# Designing a minibinder for a HigA antidote protein

The target is the HigA family addiction module antidote protein from Pararobbsia silviterrae.

Target sequence: MANSEFIHPGVIVRQHCLERFNLSVTEAAAALGVSRQALTNLLGGKASISPEMALRLDKAFGGGAETWLQRQLLHDLAKARLRLNELNGVRMVTEQQSSLF

Starting binder: SMGEVMNYEELYELMREFDSGKRSKEDAIEILEKALEKTKAKLKELKEKLKNAEGEEYDAIFDEFWNVANFYSILEDALERVKQ

The predicted pose of the binder on its target:
């Protein structure tokens, strides 16, 4: 894959599900019960691992549905933190927000 | 240690320095490109180890591979942001 250097959770799917078992995209998509295009989008980072996809990955290839979702969550959160280092207008809410009097 | 891949804390500090103007665009790009190169080399190493691993060893290497792969993706996003 010419753009395999852009890493996202789909890279893990390729390694764990396709390369580990020597499957083509067509064969892996069949195992997951999804279209070839749906799997290609996931592998290319155009689609996230949804809860349904996590269940399919777990049933076909193992690894745990919750674990697949956690990998996606941690990826998304790390990306968000990169952008949100400069959060504006966000304040901590405390129990002691009363007036001076 | 020597040759270690950058971690998240170092990346976030670099981005804070860049965003505040304390670090030049050119310096940030150079640092990020070097980090990408080292991280890519680490991914290649881990991929080779996975070919010969089984059971618990496979699982441990796979977890490391995932963490490094995720970080590589974040480095790419950071570099793209700095270049804009």
């Amino acid at each position: 894959m010419a753009n395999s250097e852009f890493i996202h959770p789909g890279v893990i799917v390729r390694q764990h599900c396709l390369e580990r078992f020597n499957l083509s995209v067509t064969e892996a998509a069949a195992a997951l019960g999804v279209s070839r295009q749906a799997l290609t989008n996931l592998l290319g980072g155009k689609a996230s691992i949804s809860p349904e996809m996590a269940l399919r990955l777990d049933k076909a290839f193992g690894g745990g549905a919750e674990t697949w979702l956690q990998r996606q969550l941690l990826h998304d959160l790390a990306k968000a933190r990169l952008r949100l280092n400069e959060l504006n207008g966000v304040r901590m809410v405390t129990e002691q927000q009363s007036s001076l009097f | 240690s020597m040759g270690e891949v950058m971690n998240y804390e170092e990346l976030y500090e670099l981005m804070r320095e860049f965003d505040s103007g304390k670090r030049s665009k050119e310096d940030a790009i150079e640092i990020l490109e070097k980090a990408l190169e080292k991280t890519k080399a680490k991914l290649k190493e881990l991929k080779e180890k996975l070919k010969n691993a089984e059971g618990e060893e496979y699982d441990a290497i796979f977890d490391e591979f995932w963490n490094v792969a995720n970080f590589y993706s974040i480095l790419e996003d950071a570099l793209e942001r700095v270049k804009q």

Every structure and binding outcome here is a prediction, with no experimental measurement behind it.

## The binder's helices and a connecting loop

Q: How would you describe the impact of changing binder Tyr12 to Phe?

A: Negative, according to the prediction. This substitution removes a hydroxyl from helix 1 while keeping the ring. Neither design can be placed reliably on the target, so contacts cannot explain the loss. The starting design remains the incumbent, the best so far and the parent of the next variant.

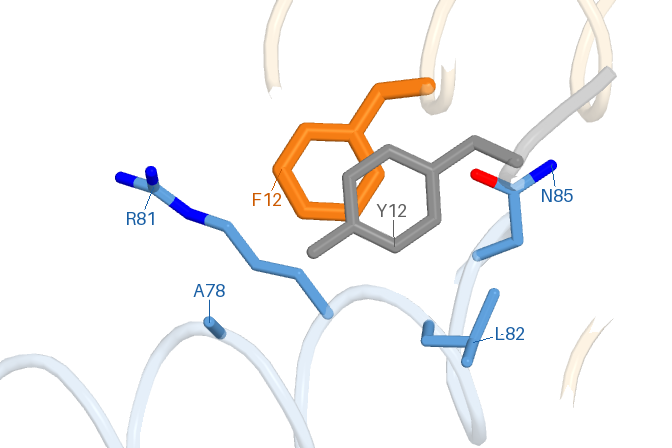
Tyr12 to Phe, with the old side chain in gray, the new one in orange, and target Ala78, Arg81, Leu82 and Asn85 in blue. Here and below, any dashes link polar atoms that lie close in one sampled model; some don't hold up in repeat predictions, and the text doesn't count them.

Q: Is predicted binding preserved in the Phe62 to Tyr variant?

A: No, it is reduced. A ring on the binder's helix 3 gains a hydroxyl, but the docking is still too uncertain to say what that group meets.

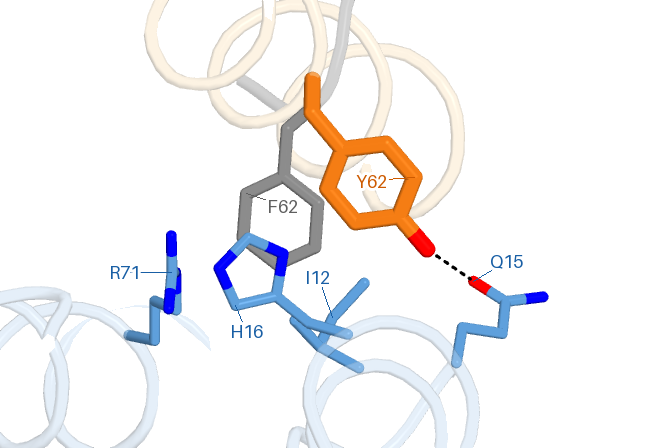
Phe62 to Tyr, with target Ile12, Gln15, His16 and Arg71.

Q: True or false: Leu11 to Phe with Phe62 to His changes binding very little.

A: False; modelled binding deteriorates. The binder gains bulk on helix 1 and a smaller, more polar ring on helix 3. There is no dependable complex, and neither substitution can be singled out.

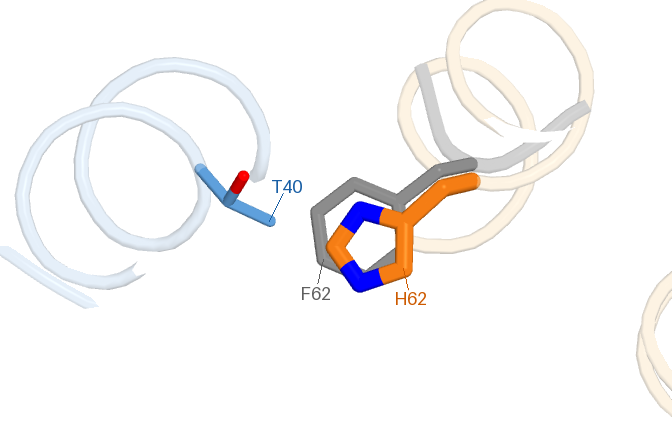
Phe62 to His near target Thr40, with the old binder laid onto the new pose.

Q: Does Glu54 to Gly strengthen binding?

A: No, predicted binding stays about the same. Glycine removes a charge from a binder loop and should loosen it, but the placement remains unresolved and the incumbent stays.

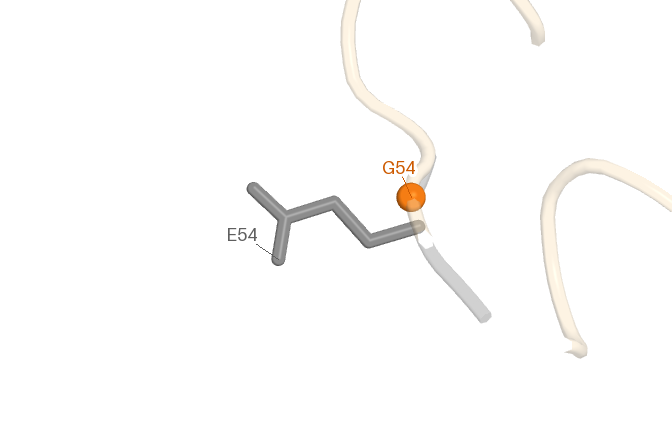
Glu54 to Gly, with no target residue close enough to draw.

Q: What is the impact of Phe65 to Tyr together with Trp66 to Tyr?

A: Most likely negative, as modelled. Both binder positions stay aromatic and acquire hydroxyls. Without a trustworthy arrangement of the two proteins, the cause is unclear.

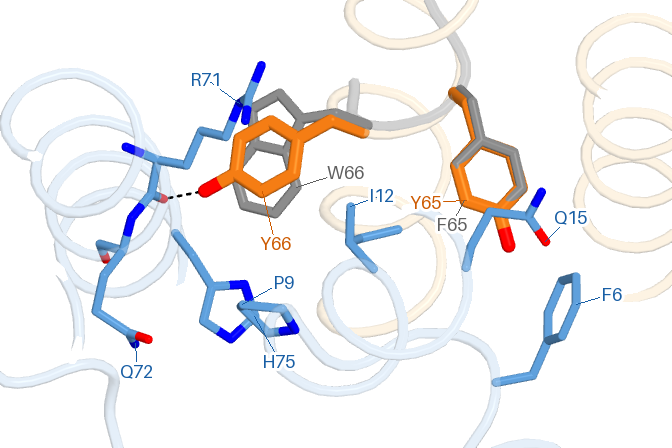
Phe65 to Tyr and Trp66 to Tyr, with target residues including Phe6, Ile12, Gln15 and Arg71.

## Around target Phe6 and Arg71

Q: Is predicted binding preserved in the Lys44 to Tyr variant?

A: Preserved and greatly improved. The binder now settles into a credible pose, where its Tyr44, on helix 2, hydrogen bonds to target Glu5 and rests against both Glu5 and Phe6. Tyrosine plausibly suits this mixed patch by offering a polar tip and a flat packing surface. This variant becomes the incumbent.

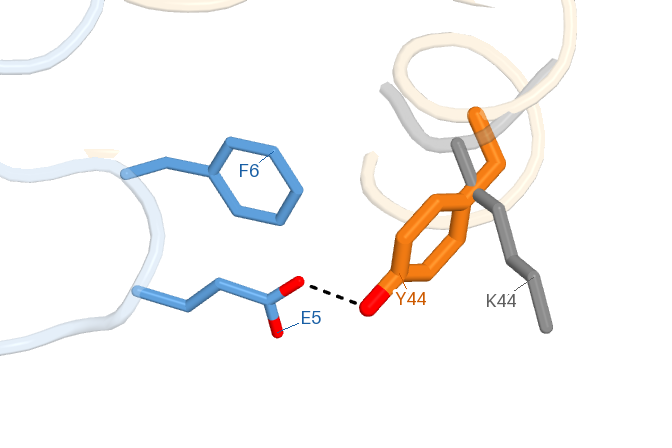
Lys44 to Tyr, with target Glu5 and Phe6.

Q: True or false: compared with the incumbent, combining Asp63 to Glu, Trp66 to Ser and Lys83 to Glu changes binding very little.

A: False; computed binding improves. On helix 3, Asp63 has no stable partner, whereas the longer Glu63 reaches a salt bridge with target Arg71. Trp66 lies against target Ile12, Arg71 and Leu74, and the small Ser66 keeps only Arg71. Binder position 83 makes no lasting contact in either form.

Nearby, binder Phe62 now meets target Trp68, and binder Asn70 hydrogen bonds to target His8 and the Arg71 backbone. Removing the bulky tryptophan may let the helix seat better, though the credit cannot be divided. All three substitutions carry forward.

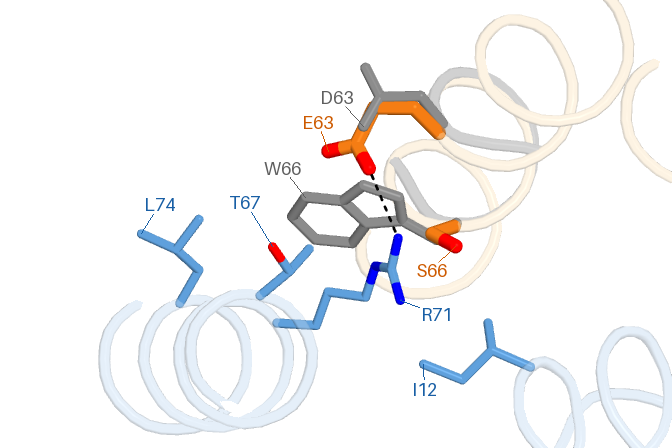
Trp66 to Ser and Asp63 to Glu, with target Ile12, Thr67, Arg71 and Leu74.

Q: Does Leu43 to Trp strengthen binding?

A: No, binding is predicted to weaken. Leu43 on helix 2 sits against target Phe6, while tryptophan contacts Ile7 and Val11 instead. Binder Lys40 also shifts from target Phe6 to Ile7, and binder Tyr44 loses its hold on target Glu5. Despite some new packing from helix 3, the large ring seems to disturb a useful fit.

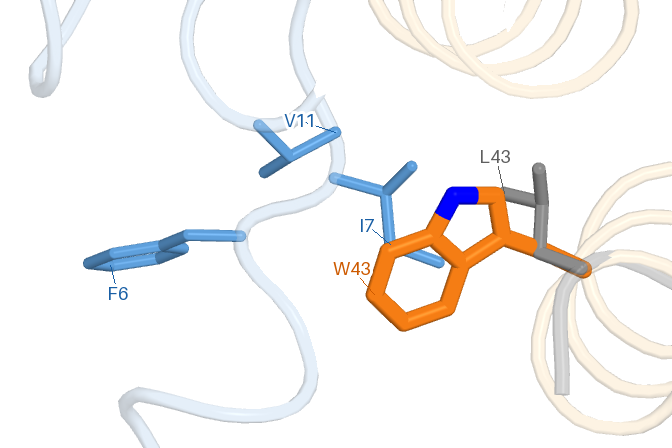
Leu43 to Trp, with target Phe6, Ile7 and Val11.

## Around target Leu82 and His16

Q: How would you describe the impact of Arg81 to His?

A: Negligible, in the prediction. Binder Arg81, near the end of helix 3, hydrogen bonds to the backbone of target Leu82 but sits close to the similarly charged target Arg83. Histidine makes no persistent contact, so losing the bond and relieving the repulsion may cancel out. The incumbent stays.

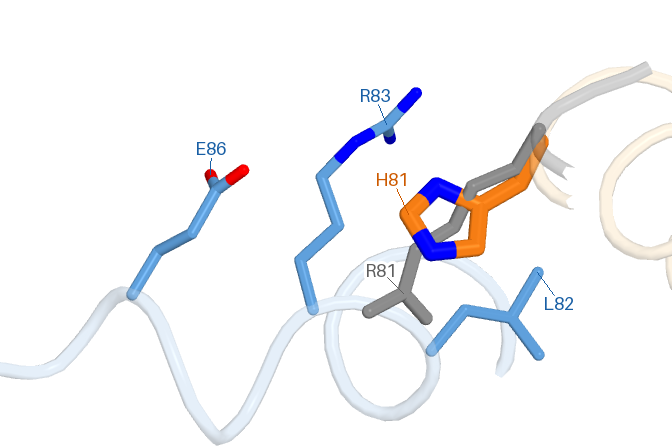
Arg81 to His, with target Leu82, Arg83 and Glu86.

Q: Is binding preserved in the variant with Leu11 to Ile, Lys40 to Arg and Phe62 to Trp?

A: No, it is expected to fall. Binder Phe62 nestles among target Ile12, Gln15, His16, Trp68 and Arg71, and tryptophan gives up Ile12 and Gln15. The new Ile11 and Arg40 only graze target Leu82 and Phe6, respectively, where their predecessors pack. Binder Asn70 also loses its hydrogen bonds. These conservative swaps suggest that shape matters as well as chemical class.

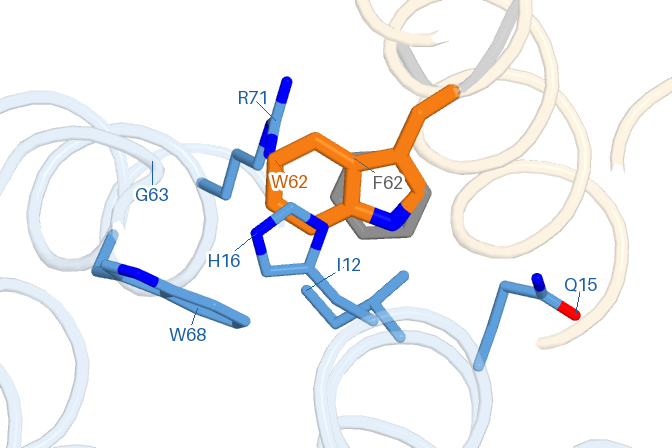
Phe62 to Trp, with target residues including Ile12, Gln15, His16, Trp68 and Arg71.

Q: True or false: Leu11 to Val, Phe62 to Glu and Glu76 to Leu together change binding very little.

A: False; predicted binding deteriorates sharply. Glu62 gains a hydrogen bond to target His16 and a salt bridge with Arg20, but loses the ring's contacts with Gln15, Trp68 and Arg71. The shorter Val11 hardly reaches target Leu82, and Leu76, replacing an unengaged glutamate, just brushes target Ser4. Binder Phe65 and Ala69 lose target Ile12 and Val11, respectively. New polar links apparently fail to repay the lost packing.

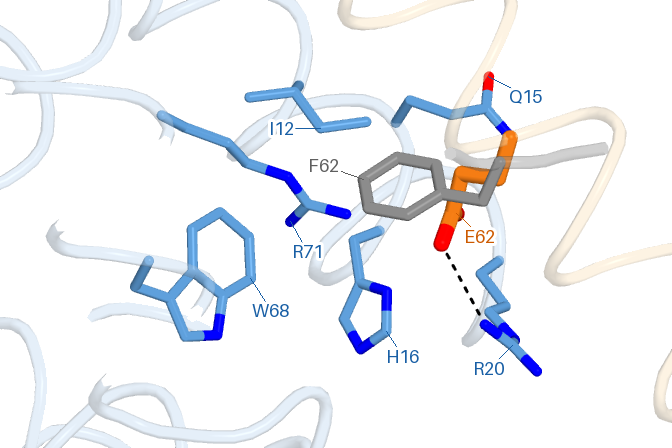
Phe62 to Glu, with target residues including His16, Arg20, Trp68 and Arg71.

Q: Does combining Tyr58 to Ile, Tyr72 to Phe and Arg81 to Met strengthen binding?

A: No, modelled binding gets much weaker. Tyr58 on helix 3 hydrogen bonds to target His16 and leans on Arg20; isoleucine cannot make that bond and scarcely reaches Arg20. Phe72 retains the contact with target Phe6, and Met81 lies against target Leu82 and Arg83. Binder Phe62, Phe65 and Ala69 each lose some packing. Position 58 is a reasonable suspect, but it is not tested alone.

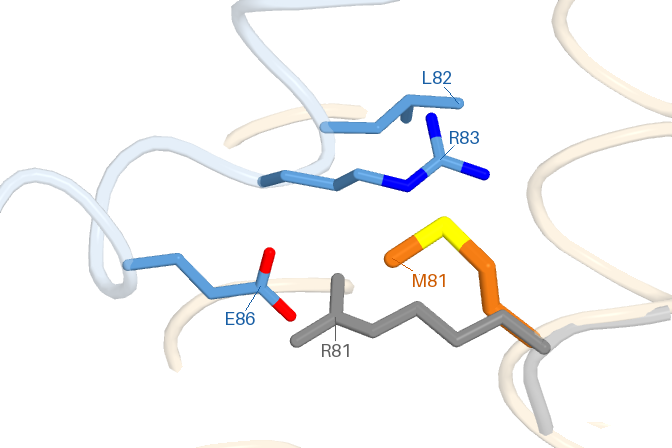
Arg81 to Met, with target Leu82, Arg83 and Glu86.

## Along target Val11, Gln15 and Ala78

Q: What is the impact of Ala69 to Glu on binding?

A: Strongly negative, by prediction. Ala69 on helix 3 fits against target Val11, and with glutamate the binder no longer docks convincingly. A longer, charged side chain is probably hard to accommodate against this nonpolar spot, where it would have to shed water.

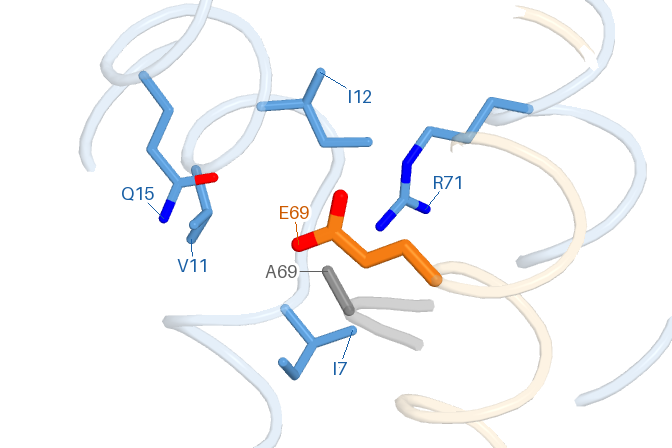
Ala69 to Glu, with target Ile7, Val11, Ile12, Gln15 and Arg71.

Q: Is binding preserved with Leu11 to Phe, Leu50 to Glu and Glu76 to Phe?

A: No, computed binding is greatly reduced. In the incumbent, Leu11 meets target Leu82, Leu50 on helix 2 meets target Gln15, and Glu76 has no regular partner. The variant has no reliable placement. Adding bulk at one leucine and charge at the other could spoil their packing, but no contacts are available to confirm it.

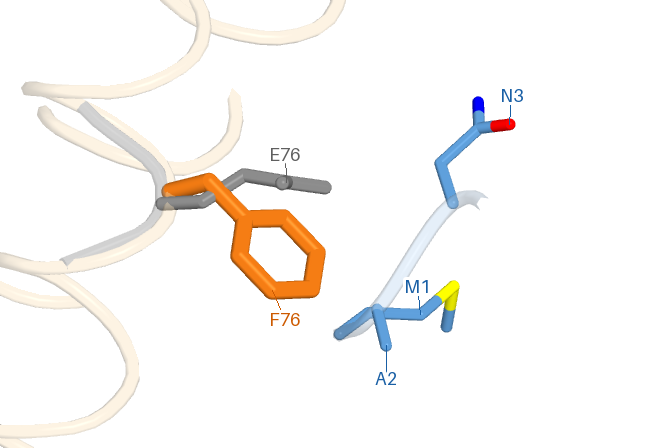
Glu76 to Phe near target Met1, Ala2 and Asn3, with the variant laid onto the earlier design's pose.

Q: True or false: Tyr12 to Phe with Tyr58 to Lys changes binding very little.

A: False; predicted binding drops steeply, and the pose becomes uncertain. The incumbent's Tyr12 hydrogen bonds to the backbone of target Ala78 and rests on target Arg81 and Leu82. Phenylalanine lacks the hydroxyl for that bond. Lys58 replaces the partner of target His16 and could bring positive charge near Arg20. Either change, or both, may be responsible.

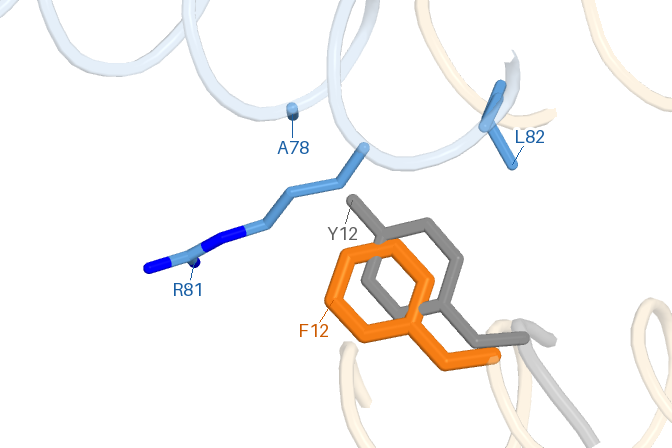
Tyr12 to Phe, with target Ala78, Arg81 and Leu82.

## Target Glu5 and the stretch from Arg71 to Arg83

Q: Does combining Tyr44 to Arg, Asp77 to Tyr and Arg81 to Phe strengthen binding?

A: No, it is expected to stay about the same. Arg44 replaces tyrosine's hydrogen bond and packing with a salt bridge to target Glu5. Position 77 makes the opposite trade, giving up a salt bridge with target Lys79 for broader packing across Lys79, Leu82 and Arg83. Phe81 finds no stable partner. The exchanges may offset each other, and the incumbent stays.

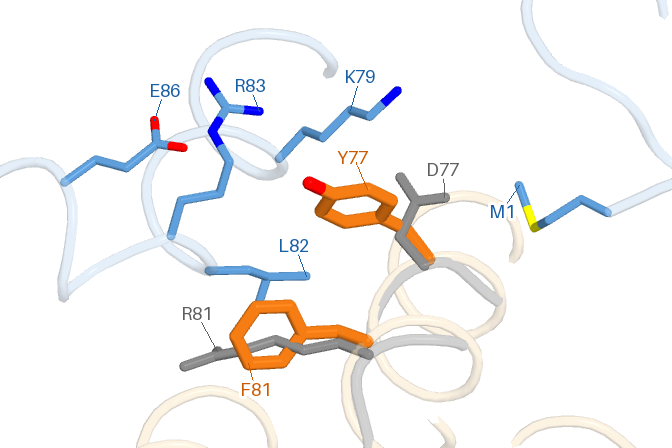
Asp77 to Tyr and Arg81 to Phe, with target residues including Lys79, Leu82 and Arg83.

Q: How would you describe the impact of Asn70 to Ile with Arg81 to Ile?

A: Positive, according to the prediction. Ile70 gives up asparagine's hydrogen bonds to target His8 and the Arg71 backbone, but extends its packing from His75 to Arg71 and Leu74 as well. Ile81 loses the backbone bond to target Leu82 and instead rests on Leu82 and Arg83, without the repelling charge. Nonpolar contact seems to suit this target helix, since even arginine offers a greasy stem. Neither substitution is isolated, and both are kept.

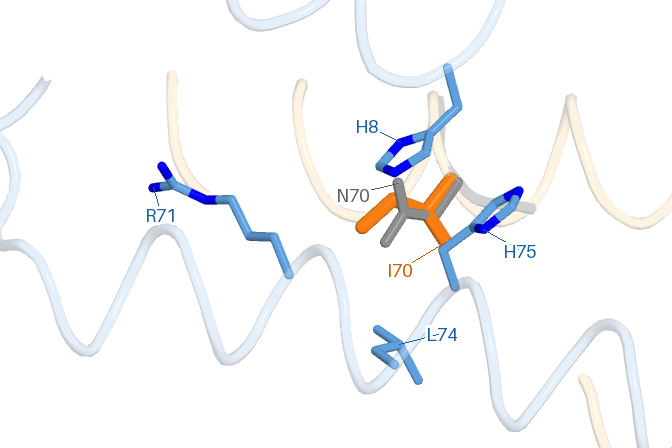
Asn70 to Ile, with target His8, Arg71, Leu74 and His75.

## The whole interface

The best design carries Lys44 to Tyr, Asp63 to Glu, Trp66 to Ser, Asn70 to Ile, Arg81 to Ile and Lys83 to Glu. It has a confidently modelled interface and is predicted to bind far better than the start.

Final binder: SMGEVMNYEELYELMREFDSGKRSKEDAIEILEKALEKTKAKLYELKEKLKNAEGEEYDAIFEEFSNVAIFYSILEDALEIVEQ

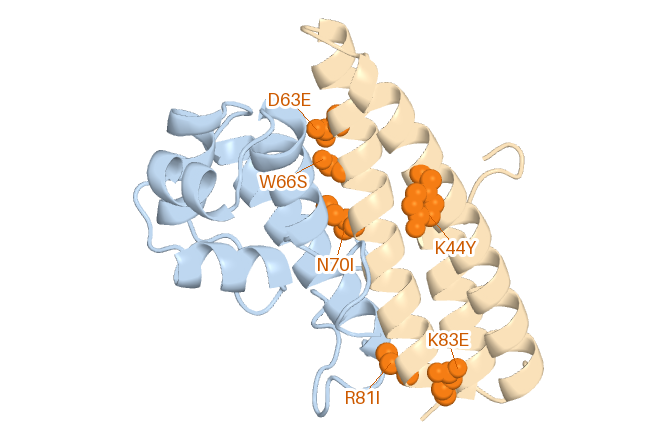
The final complex, with the target in pale blue, the binder in pale orange and side chains that differ from the start as orange spheres.

The predictions favor a binder that engages target Glu5 and Phe6. Tyrosine at binder position 44 gives the clearest single gain, supported by Lys40, Leu43 and Tyr72, although arginine at 44 is tolerated in one combination.

Against the target's Val11 to Arg20 stretch, they favor binder Tyr58, Phe62, Phe65 and a small Ala69. Along target Arg71 to Arg83, they favor keeping binder Leu11 and Tyr12, with an acidic Glu63, a small Ser66 and nonpolar isoleucines at 70 and 81. Most of these preferences rest on grouped substitutions.

They disfavor tryptophan at binder position 43, glutamate at 69, and every tested variant that replaces Leu11, Tyr12, Tyr58 or Phe62. Extra hydrogen bonds and salt bridges appear to be a poor bargain when they cost the packing around target Val11 and Ile12.